Side-chain changes in a minibinder against a Serratia PRD domain

A binder for this site on the PRD domain-containing protein from Serratia has to cover a mostly helical surface where hydrophobic side chains lie among polar and charged ones. Burying the former is generally favorable, but stripping water from the latter carries a cost unless the binder supplies a partner. All the structures and shifts in binding described here were computed, not measured.

Target sequence: MHQGLNTLRQAKVIDEDIYQGMLAVVEQLQQHCQCPLPAEQGWLAIAHMANALMRCRQQQTVSPLDNEILAEIAEAGKLEVLRELNNALMKNFTLELHPDEEGYLLVNWYSLSKA

Starting binder sequence: SRKRSMYGYIIKSHRDLKSRIQQAAKDVAEASGSPEAKALVAALNEEIGEIDEGIAKNQEEIKAA

A model of the two together, with the target as the first chain:
Amino acid sequence: MHQGLNTLRQAKVIDEDIYQGMLAVVEQLQQHCQCPLPAEQGWLAIAHMANALMRCRQQQTVSPLDNEILAEIAEAGKLEVLRELNNALMKNFTLELHPDEEGYLLVNWYSLSKA
Amino acid sequence: SRKRSMYGYIIKSHRDLKSRIQQAAKDVAEASGSPEAKALVAALNEEIGEIDEGIAKNQEEIKAA
Repeated sequence: MHQGLNTLRQAKVIDEDIYQGMLAVVEQLQQHCQCPLPAEQGWLAIAHMANALMRCRQQQTVSPLDNEILAEIAEAGKLEVLRELNNALMKNFTLELHPDEEGYLLVNWYSLSKA
Repeated sequence: SRKRSMYGYIIKSHRDLKSRIQQAAKDVAEASGSPEAKALVAALNEEIGEIDEGIAKNQEEIKAA
């Protein structure tokens, strides 16, 4: 994961401050799960968040997530917990997450918690 | 099903990331032919391959749902 993030930084896909914040996100997620992140699925979720933060910085928009998908997370009883987790992860950055990006991140964390 | 839709959104996310990495690889290669630039392009292409594998895995989950 650290090497993949470093490659994105070197190629200027992500900015330096986002790279540094994502290193902290990886550590915080592993502490939250009390386990190493899955190599492939964990990397893809981490890379997605880094790209989403770059989209927010560049003021690019995404389509809102279908409410039925968020309803599944809520029915599992995990919506508030995952939202709190995501908010804690966002403290590593000075930028504000677009509300439409939040849903996609929650889907990623939910999917990882089921792995 | 909701699981099928959820995997579809994950795939959309991966395709957007893949597109950005593909563009970065083109930009790096266009800007320089140095060994360092070639190594960076190779590393970016390796990440694209990992993303493609993740997309394929999620597409299989959709078919199973």

The 65-residue binder met the target with two helices, the first carrying the positions discussed up to 28 and the second those from 40 onward. Each step began from the best design so far.

The first step changed serine 13 to aspartate and histidine 14 to leucine. The serine had hydrogen-bonded to target His48, and the histidine had rested against target Leu44. What the pair did, basically, was leave predicted binding as it was. Both contacts survived, and Asp13 added a salt bridge to target Arg55 without evident benefit, so the starting design stayed.

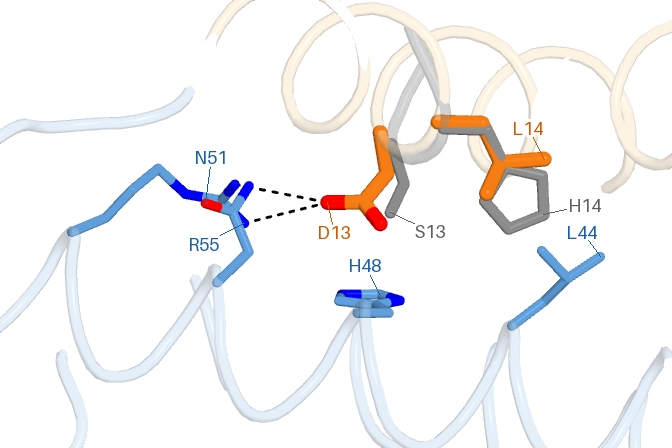
Serine 13 to aspartate and histidine 14 to leucine, with old side chains gray, new ones orange, and target Leu44, His48 and Arg55 blue. Each close-up shows one of several predicted models, with close polar atoms joined by dashes; a bond that most other predictions lack is treated as absent in the text.

Changing arginine 20 to tyrosine replaced a hydrogen-bond partner of target Asn51 and Gln58. The variant was predicted to be inferior to the best design so far. Tyr20 lay against target Asn51 and Arg55 and bonded to Gln60, while binder Asp16 lost its polar contacts. Which of these rearrangements mattered was unclear.

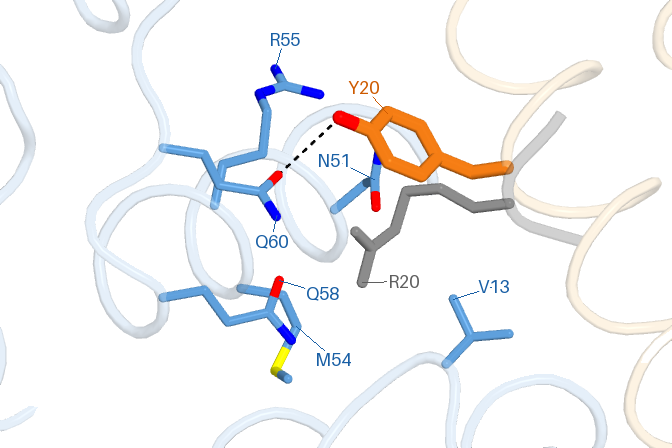
Arginine 20 to tyrosine, with target Asn51, Arg55, Gln58 and Gln60.

Next came aspartate 16 to glutamate and leucine 44 to phenylalanine. The aspartate had engaged target Asn51 and Arg55, and the leucine had covered target Thr7 and Ala11. This was a large loss for predicted binding. The binder could no longer be placed reliably; crowding by either larger side chain was plausible, but neither could be singled out.

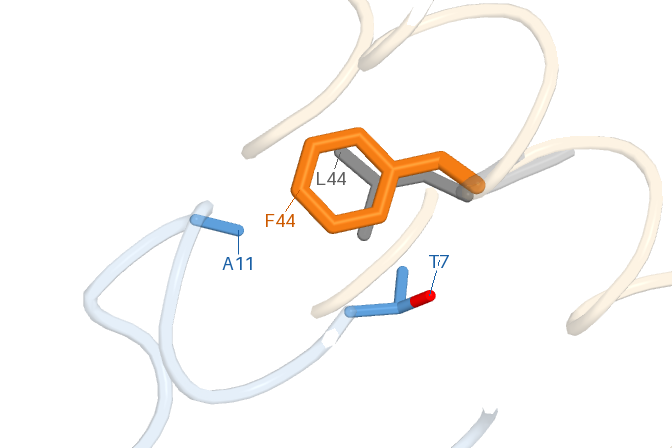
Binder leucine 44 to phenylalanine, with target Thr7 and Ala11.

Aspartate 16 to leucine was paired with leucine 17 to phenylalanine, replacing that same polar residue and a neighbor that touched target Ala47 and Asn51. Together they left modelled binding essentially unchanged. Leu16 found target Val62, and Phe17 extended its reach to target Leu8, Trp43 and Leu44. Broader packing may have offset the lost hydrogen bond and salt bridge.

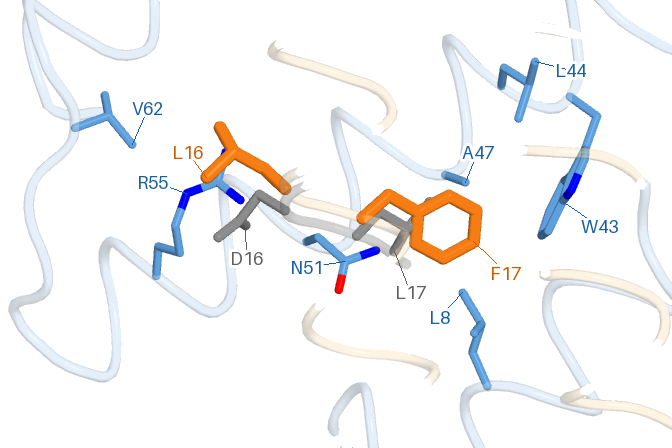
Aspartate 16 to leucine and leucine 17 to phenylalanine, with target Trp43, Ala47, Asn51, Arg55 and Val62.

Another step took arginine 20 to histidine and leucine 40 to asparagine. The arginine had bonded to target Asn51 and Gln58, and the leucine had lain across target Thr7, Gln10 and Ala11. Computed binding fell below that of the best design so far. No dependable arrangement emerged, though shorter reach at 20 or lost hydrophobic cover at 40 could have contributed.

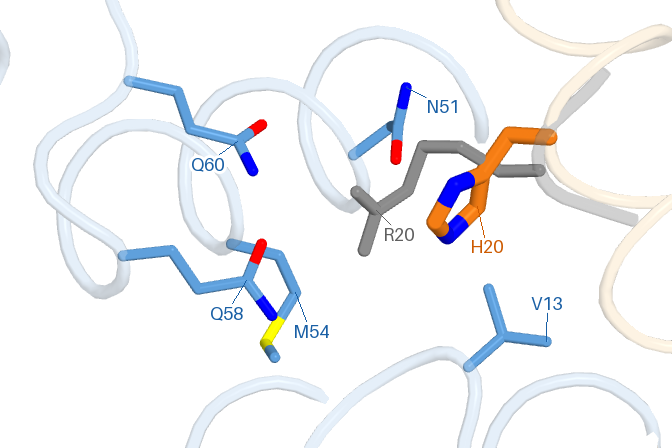
Arginine 20 to histidine, with target Asn51, Gln58 and Gln60.

Histidine 14 to asparagine came with alanine 24 to glutamate. The histidine had contacted target Leu44, whereas the alanine only grazed target Ala11 and Val13. The combination was a predicted loss for binding. The complex was too uncertain to read, but a carboxylate beside those nonpolar residues was one possible liability.

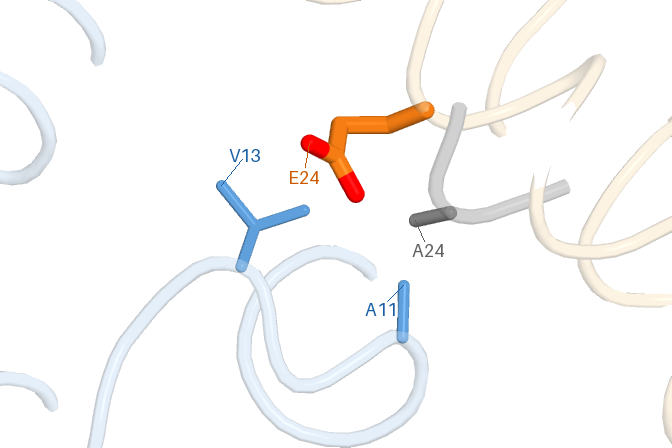
Alanine 24 to glutamate, with target Ala11 and Val13.

Arginine 2 to phenylalanine and arginine 20 to glutamine replaced, respectively, a salt bridge partner of target Glu75 and the donor to target Asn51 and Gln58. Expected binding basically stayed put. Phe2 settled among target Ile69, Glu72, Ile73 and Tyr110, while Gln20 hardly reached target Asn51 and binder Asp16 lost its polar contacts. Gains and losses may have cancelled.

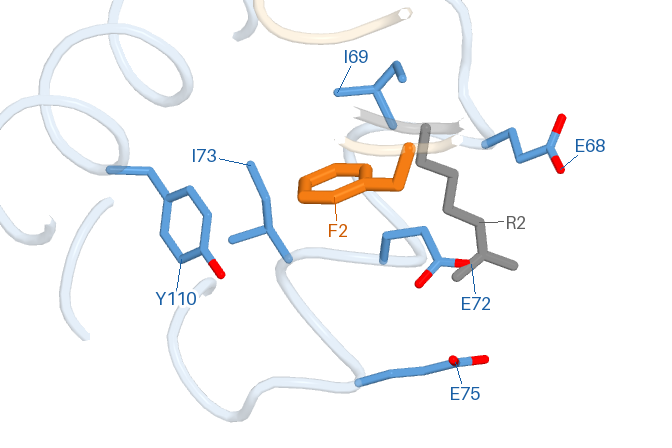
Arginine 2 to phenylalanine, with target Ile69, Glu72, Ile73, Glu75 and Tyr110.

Arginine 2 to asparagine was then combined with isoleucine 10 to methionine, at positions that had contacted target Glu75 and Val107, respectively. The prediction put this binder on par with the best design so far. Asn2 bonded to the backbone of target Glu68, and Met10 found no lasting partner, suggesting that neither original contact was indispensable.

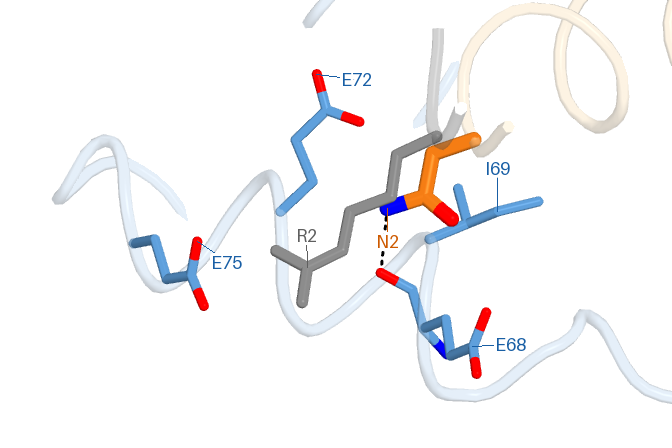
Arginine 2 to asparagine, with target Glu68, Glu72 and Glu75.

Histidine 14 to valine and isoleucine 51 to tryptophan altered two residues that had both leaned on target Leu44. The result was a loss for modelled binding. Val14 kept that contact and Trp51 spread over target Trp43, Leu44 and Ala47, but binder Glu50 lost its hydrogen bond to target Trp43. The bulky indole may have fitted awkwardly, although it was not tested alone.

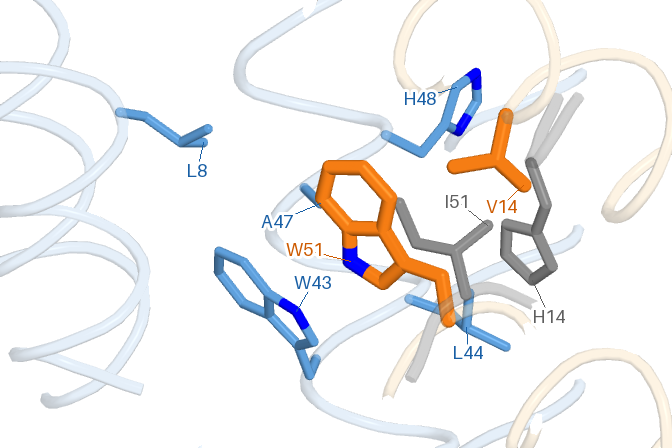
Histidine 14 to valine and isoleucine 51 to tryptophan, with target Trp43, Leu44 and Ala47.

Leucine 40 to tyrosine accompanied glutamate 47 to aspartate. The leucine had covered target Thr7, Gln10 and Ala11; the glutamate had bonded to target Thr7 and touched Gly4 and Trp43. What these changes did was reduce predicted binding. Without a trustworthy model of the complex, the contacts offered no explanation.

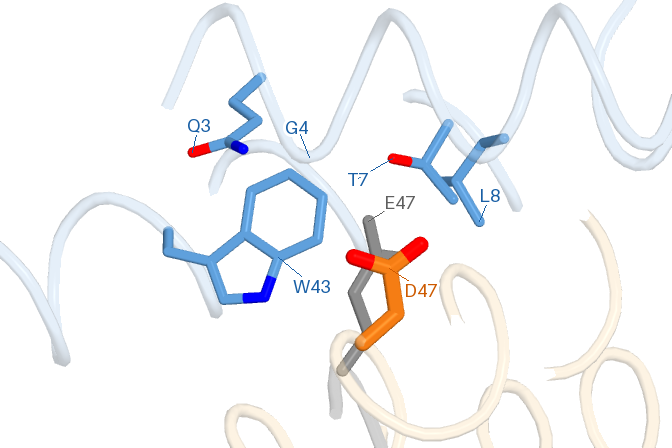
Glutamate 47 to aspartate, with target Gly4, Thr7 and Trp43.

Histidine 14 to isoleucine, by itself, revisited the contact with target Leu44. The variant was computed to bind about as well as the best design so far. Ile14 touched target Leu44 and His48 while a few contacts shifted elsewhere, so an aliphatic side chain apparently could stand in for the ring.

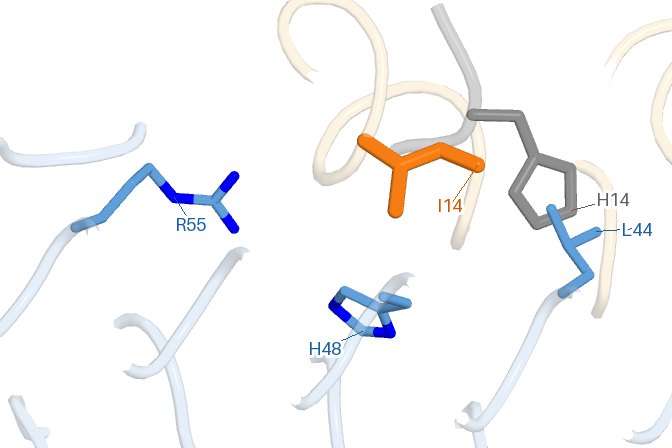
Histidine 14 to isoleucine, with target Leu44 and His48.

Arginine 20 to tryptophan again replaced the partner of target Asn51 and Gln58. The change was binding-neutral in the prediction, and the starting design remained the best so far. Trp20 reached target Leu8, Val13 and Ile14 as well as Asn51, and that hydrophobic contact probably compensated for the missing hydrogen bonds.

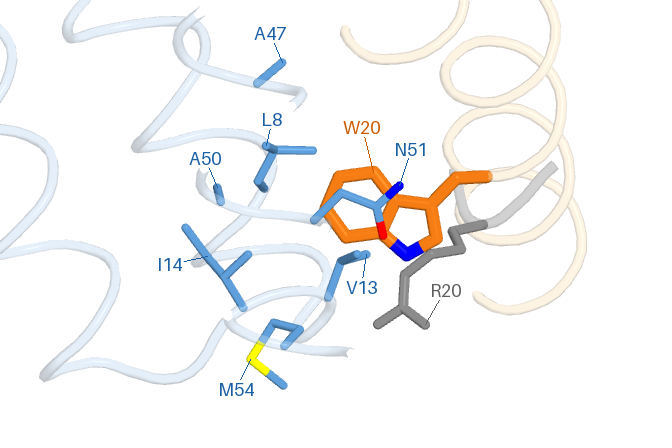
Arginine 20 to tryptophan, with target Leu8, Val13, Ile14 and Asn51.

Serine 5 to lysine changed a small residue that had sat against target Ile69. Its effect was to boost predicted binding, and it was carried forward. Lys5 formed salt bridges with target Asp66 and Glu68, where a loop runs into a helix. A long, positive side chain presumably suited this acidic patch better than a short hydroxyl.

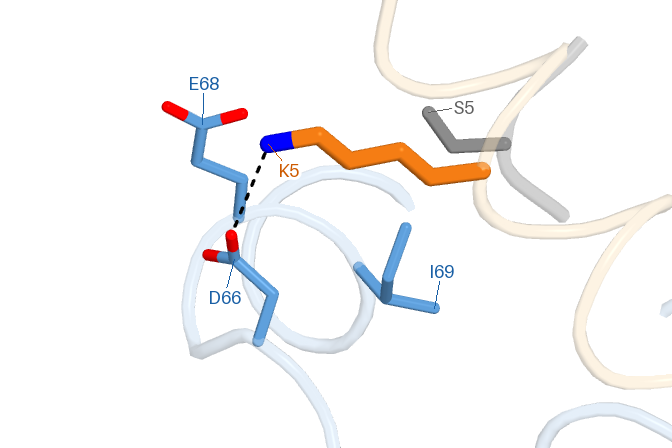
Serine 5 to lysine, with target Asp66, Glu68 and Ile69.

On that background came serine 13 to glutamine and lysine 57 to arginine. The serine had bonded to target His48, and the lysine had paired with target Glu40. In predicted binding the variant was far superior to the best design so far, and both changes were kept. Gln13 lay against target His48 and Tyr104, and Arg57 preserved the salt bridge. Binder His14 now bonded to target His48, and binder Tyr9 touched target Asp66. A better fit around His48 was a plausible reason, but the two changes were not separated.

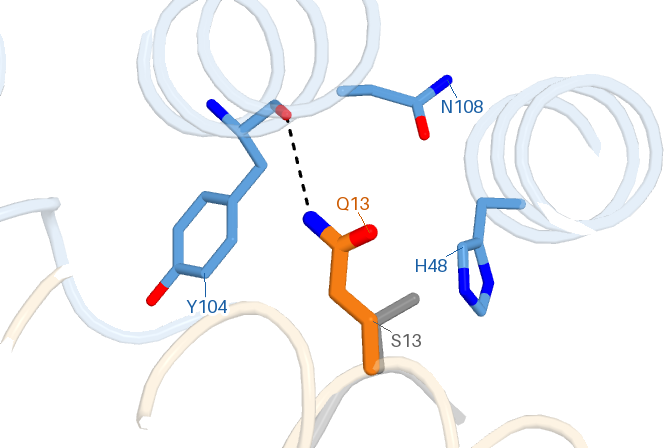
Serine 13 to glutamine, with target His48, Tyr104 and Asn108.

Glutamate 50 to isoleucine and glutamate 53 to arginine followed. The former glutamate had hydrogen-bonded to target Trp43, and the latter had sat near the likewise negative target Glu40. The pair was a gain for computed binding and became part of the best design so far. Ile50 covered target Glu40, Trp43 and Leu44, and Arg53 formed a salt bridge with that Glu40. Added packing, the switch from repulsion to attraction, or both probably helped.

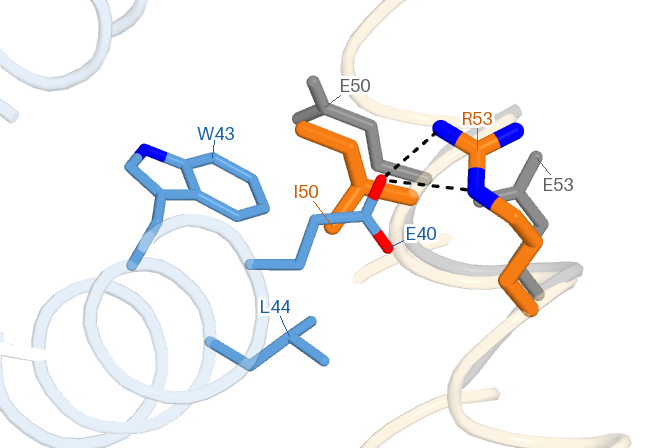
Glutamate 50 to isoleucine and glutamate 53 to arginine, with target Glu40, Trp43 and Leu44.

Lysine 5 to threonine was tried with arginine 20 to phenylalanine. The lysine had bridged target Asp66 and Glu68, and the arginine by now bonded to target Asn51 and Gln60. The changes reduced expected binding and were dropped. Thr5 retained only target Ile69, Phe20 touched target Val13 and Asn51, and binder Asp16 lost its polar contacts. Giving up the lysine's salt bridges likely accounted for some of the decline.

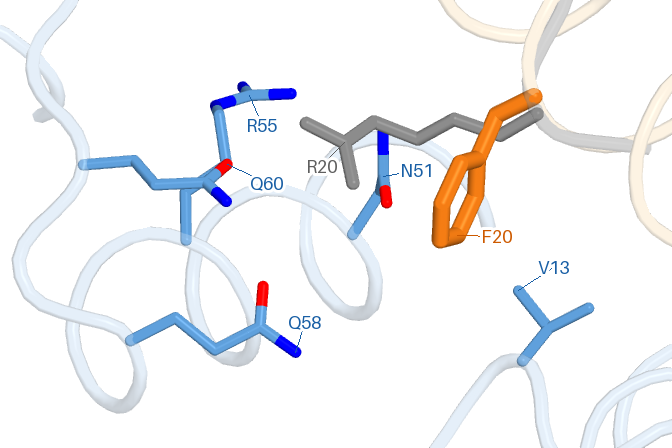
Arginine 20 to phenylalanine, with target Val13, Asn51 and Gln60.

Glutamine 13 to alanine shortened a side chain that rested on target Tyr104. Modelled binding was level with the best design so far, which kept its glutamine. Ala13 merely brushed target His48, and binder Tyr9 let go of target Asp66. Glutamine's packing thus seemed dispensable here, a caution against crediting it with the earlier large gain.

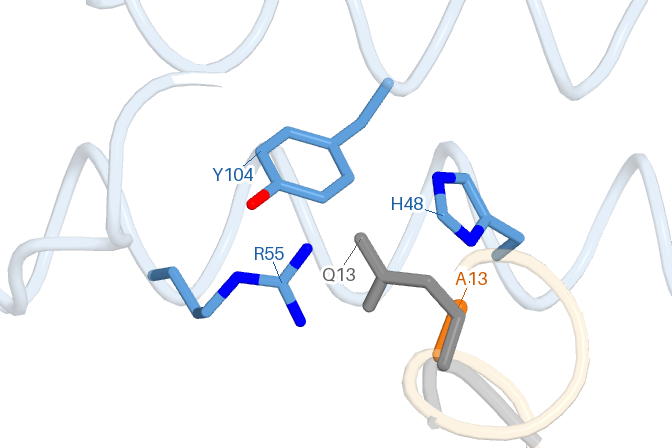
Glutamine 13 to alanine, with target His48 and Tyr104.

Glutamate 47 to aspartate, now alone, trimmed a residue touching target Thr7 and Trp43. It was neutral for predicted binding and was not kept. Asp47 held on to Trp43 only. This tolerance cast suspicion on Tyr40 in the earlier pairing, though the background had since changed.

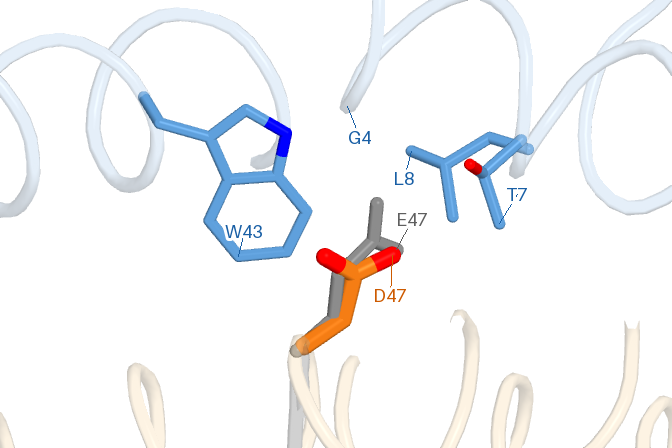
Glutamate 47 to aspartate, with target Thr7, Leu8 and Trp43.

Valine 28 to isoleucine and glutamate 61 to leucine altered one residue that contacted target Ala11 and another with no regular partner. They left computed binding much as it was and were not adopted. Ile28 still met Ala11 and Leu61 remained unengaged, so the interface presumably gained little.

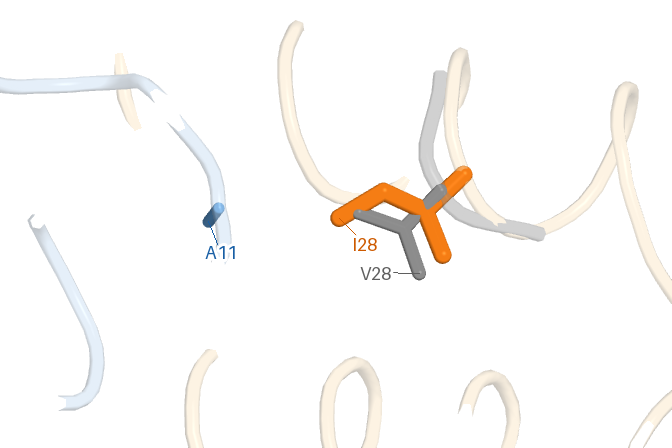
Valine 28 to isoleucine, with target Ala11.

The best design overall carried serine 5 to lysine, serine 13 to glutamine, glutamate 50 to isoleucine, glutamate 53 to arginine and lysine 57 to arginine. It was predicted to bind far better than the start, with a confidently modelled interface.

Final binder sequence: SRKRKMYGYIIKQHRDLKSRIQQAAKDVAEASGSPEAKALVAALNEEIGIIDRGIARNQEEIKAA

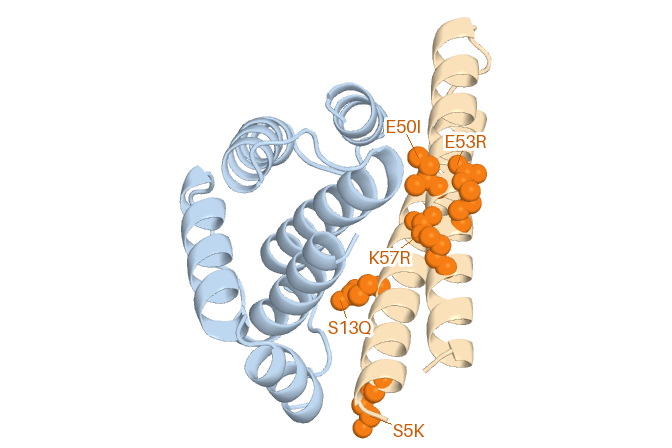
The final complex, with the target pale blue, the binder pale orange and side chains that differ from the start as orange spheres.

The predictions favored positive side chains opposite the target's acidic patches: lysine at binder position 5 for target Asp66 and Glu68, and arginines at 53 and 57 for target Glu40. Only the lysine's benefit was isolated. They also favored aliphatic residues at binder positions 50 and 51 over target Trp43 and Leu44, and keeping the binder's leucines at 40 and 44 against target Thr7 and Ala11. In the middle of the interface, binder His14 engaged target His48, while binder Asp16 and Arg20 served the polar surface around target Asn51, though broad hydrophobic packing could sometimes substitute. Binder positions 2, 13 and 47 tolerated alternatives. The predictions argued against tyrosine at 20 and, less firmly because the changes came in pairs, against aromatic bulk at 40, 44 or 51, asparagine at 40, histidine or phenylalanine at 20, and glutamate at 16, 24 or 53.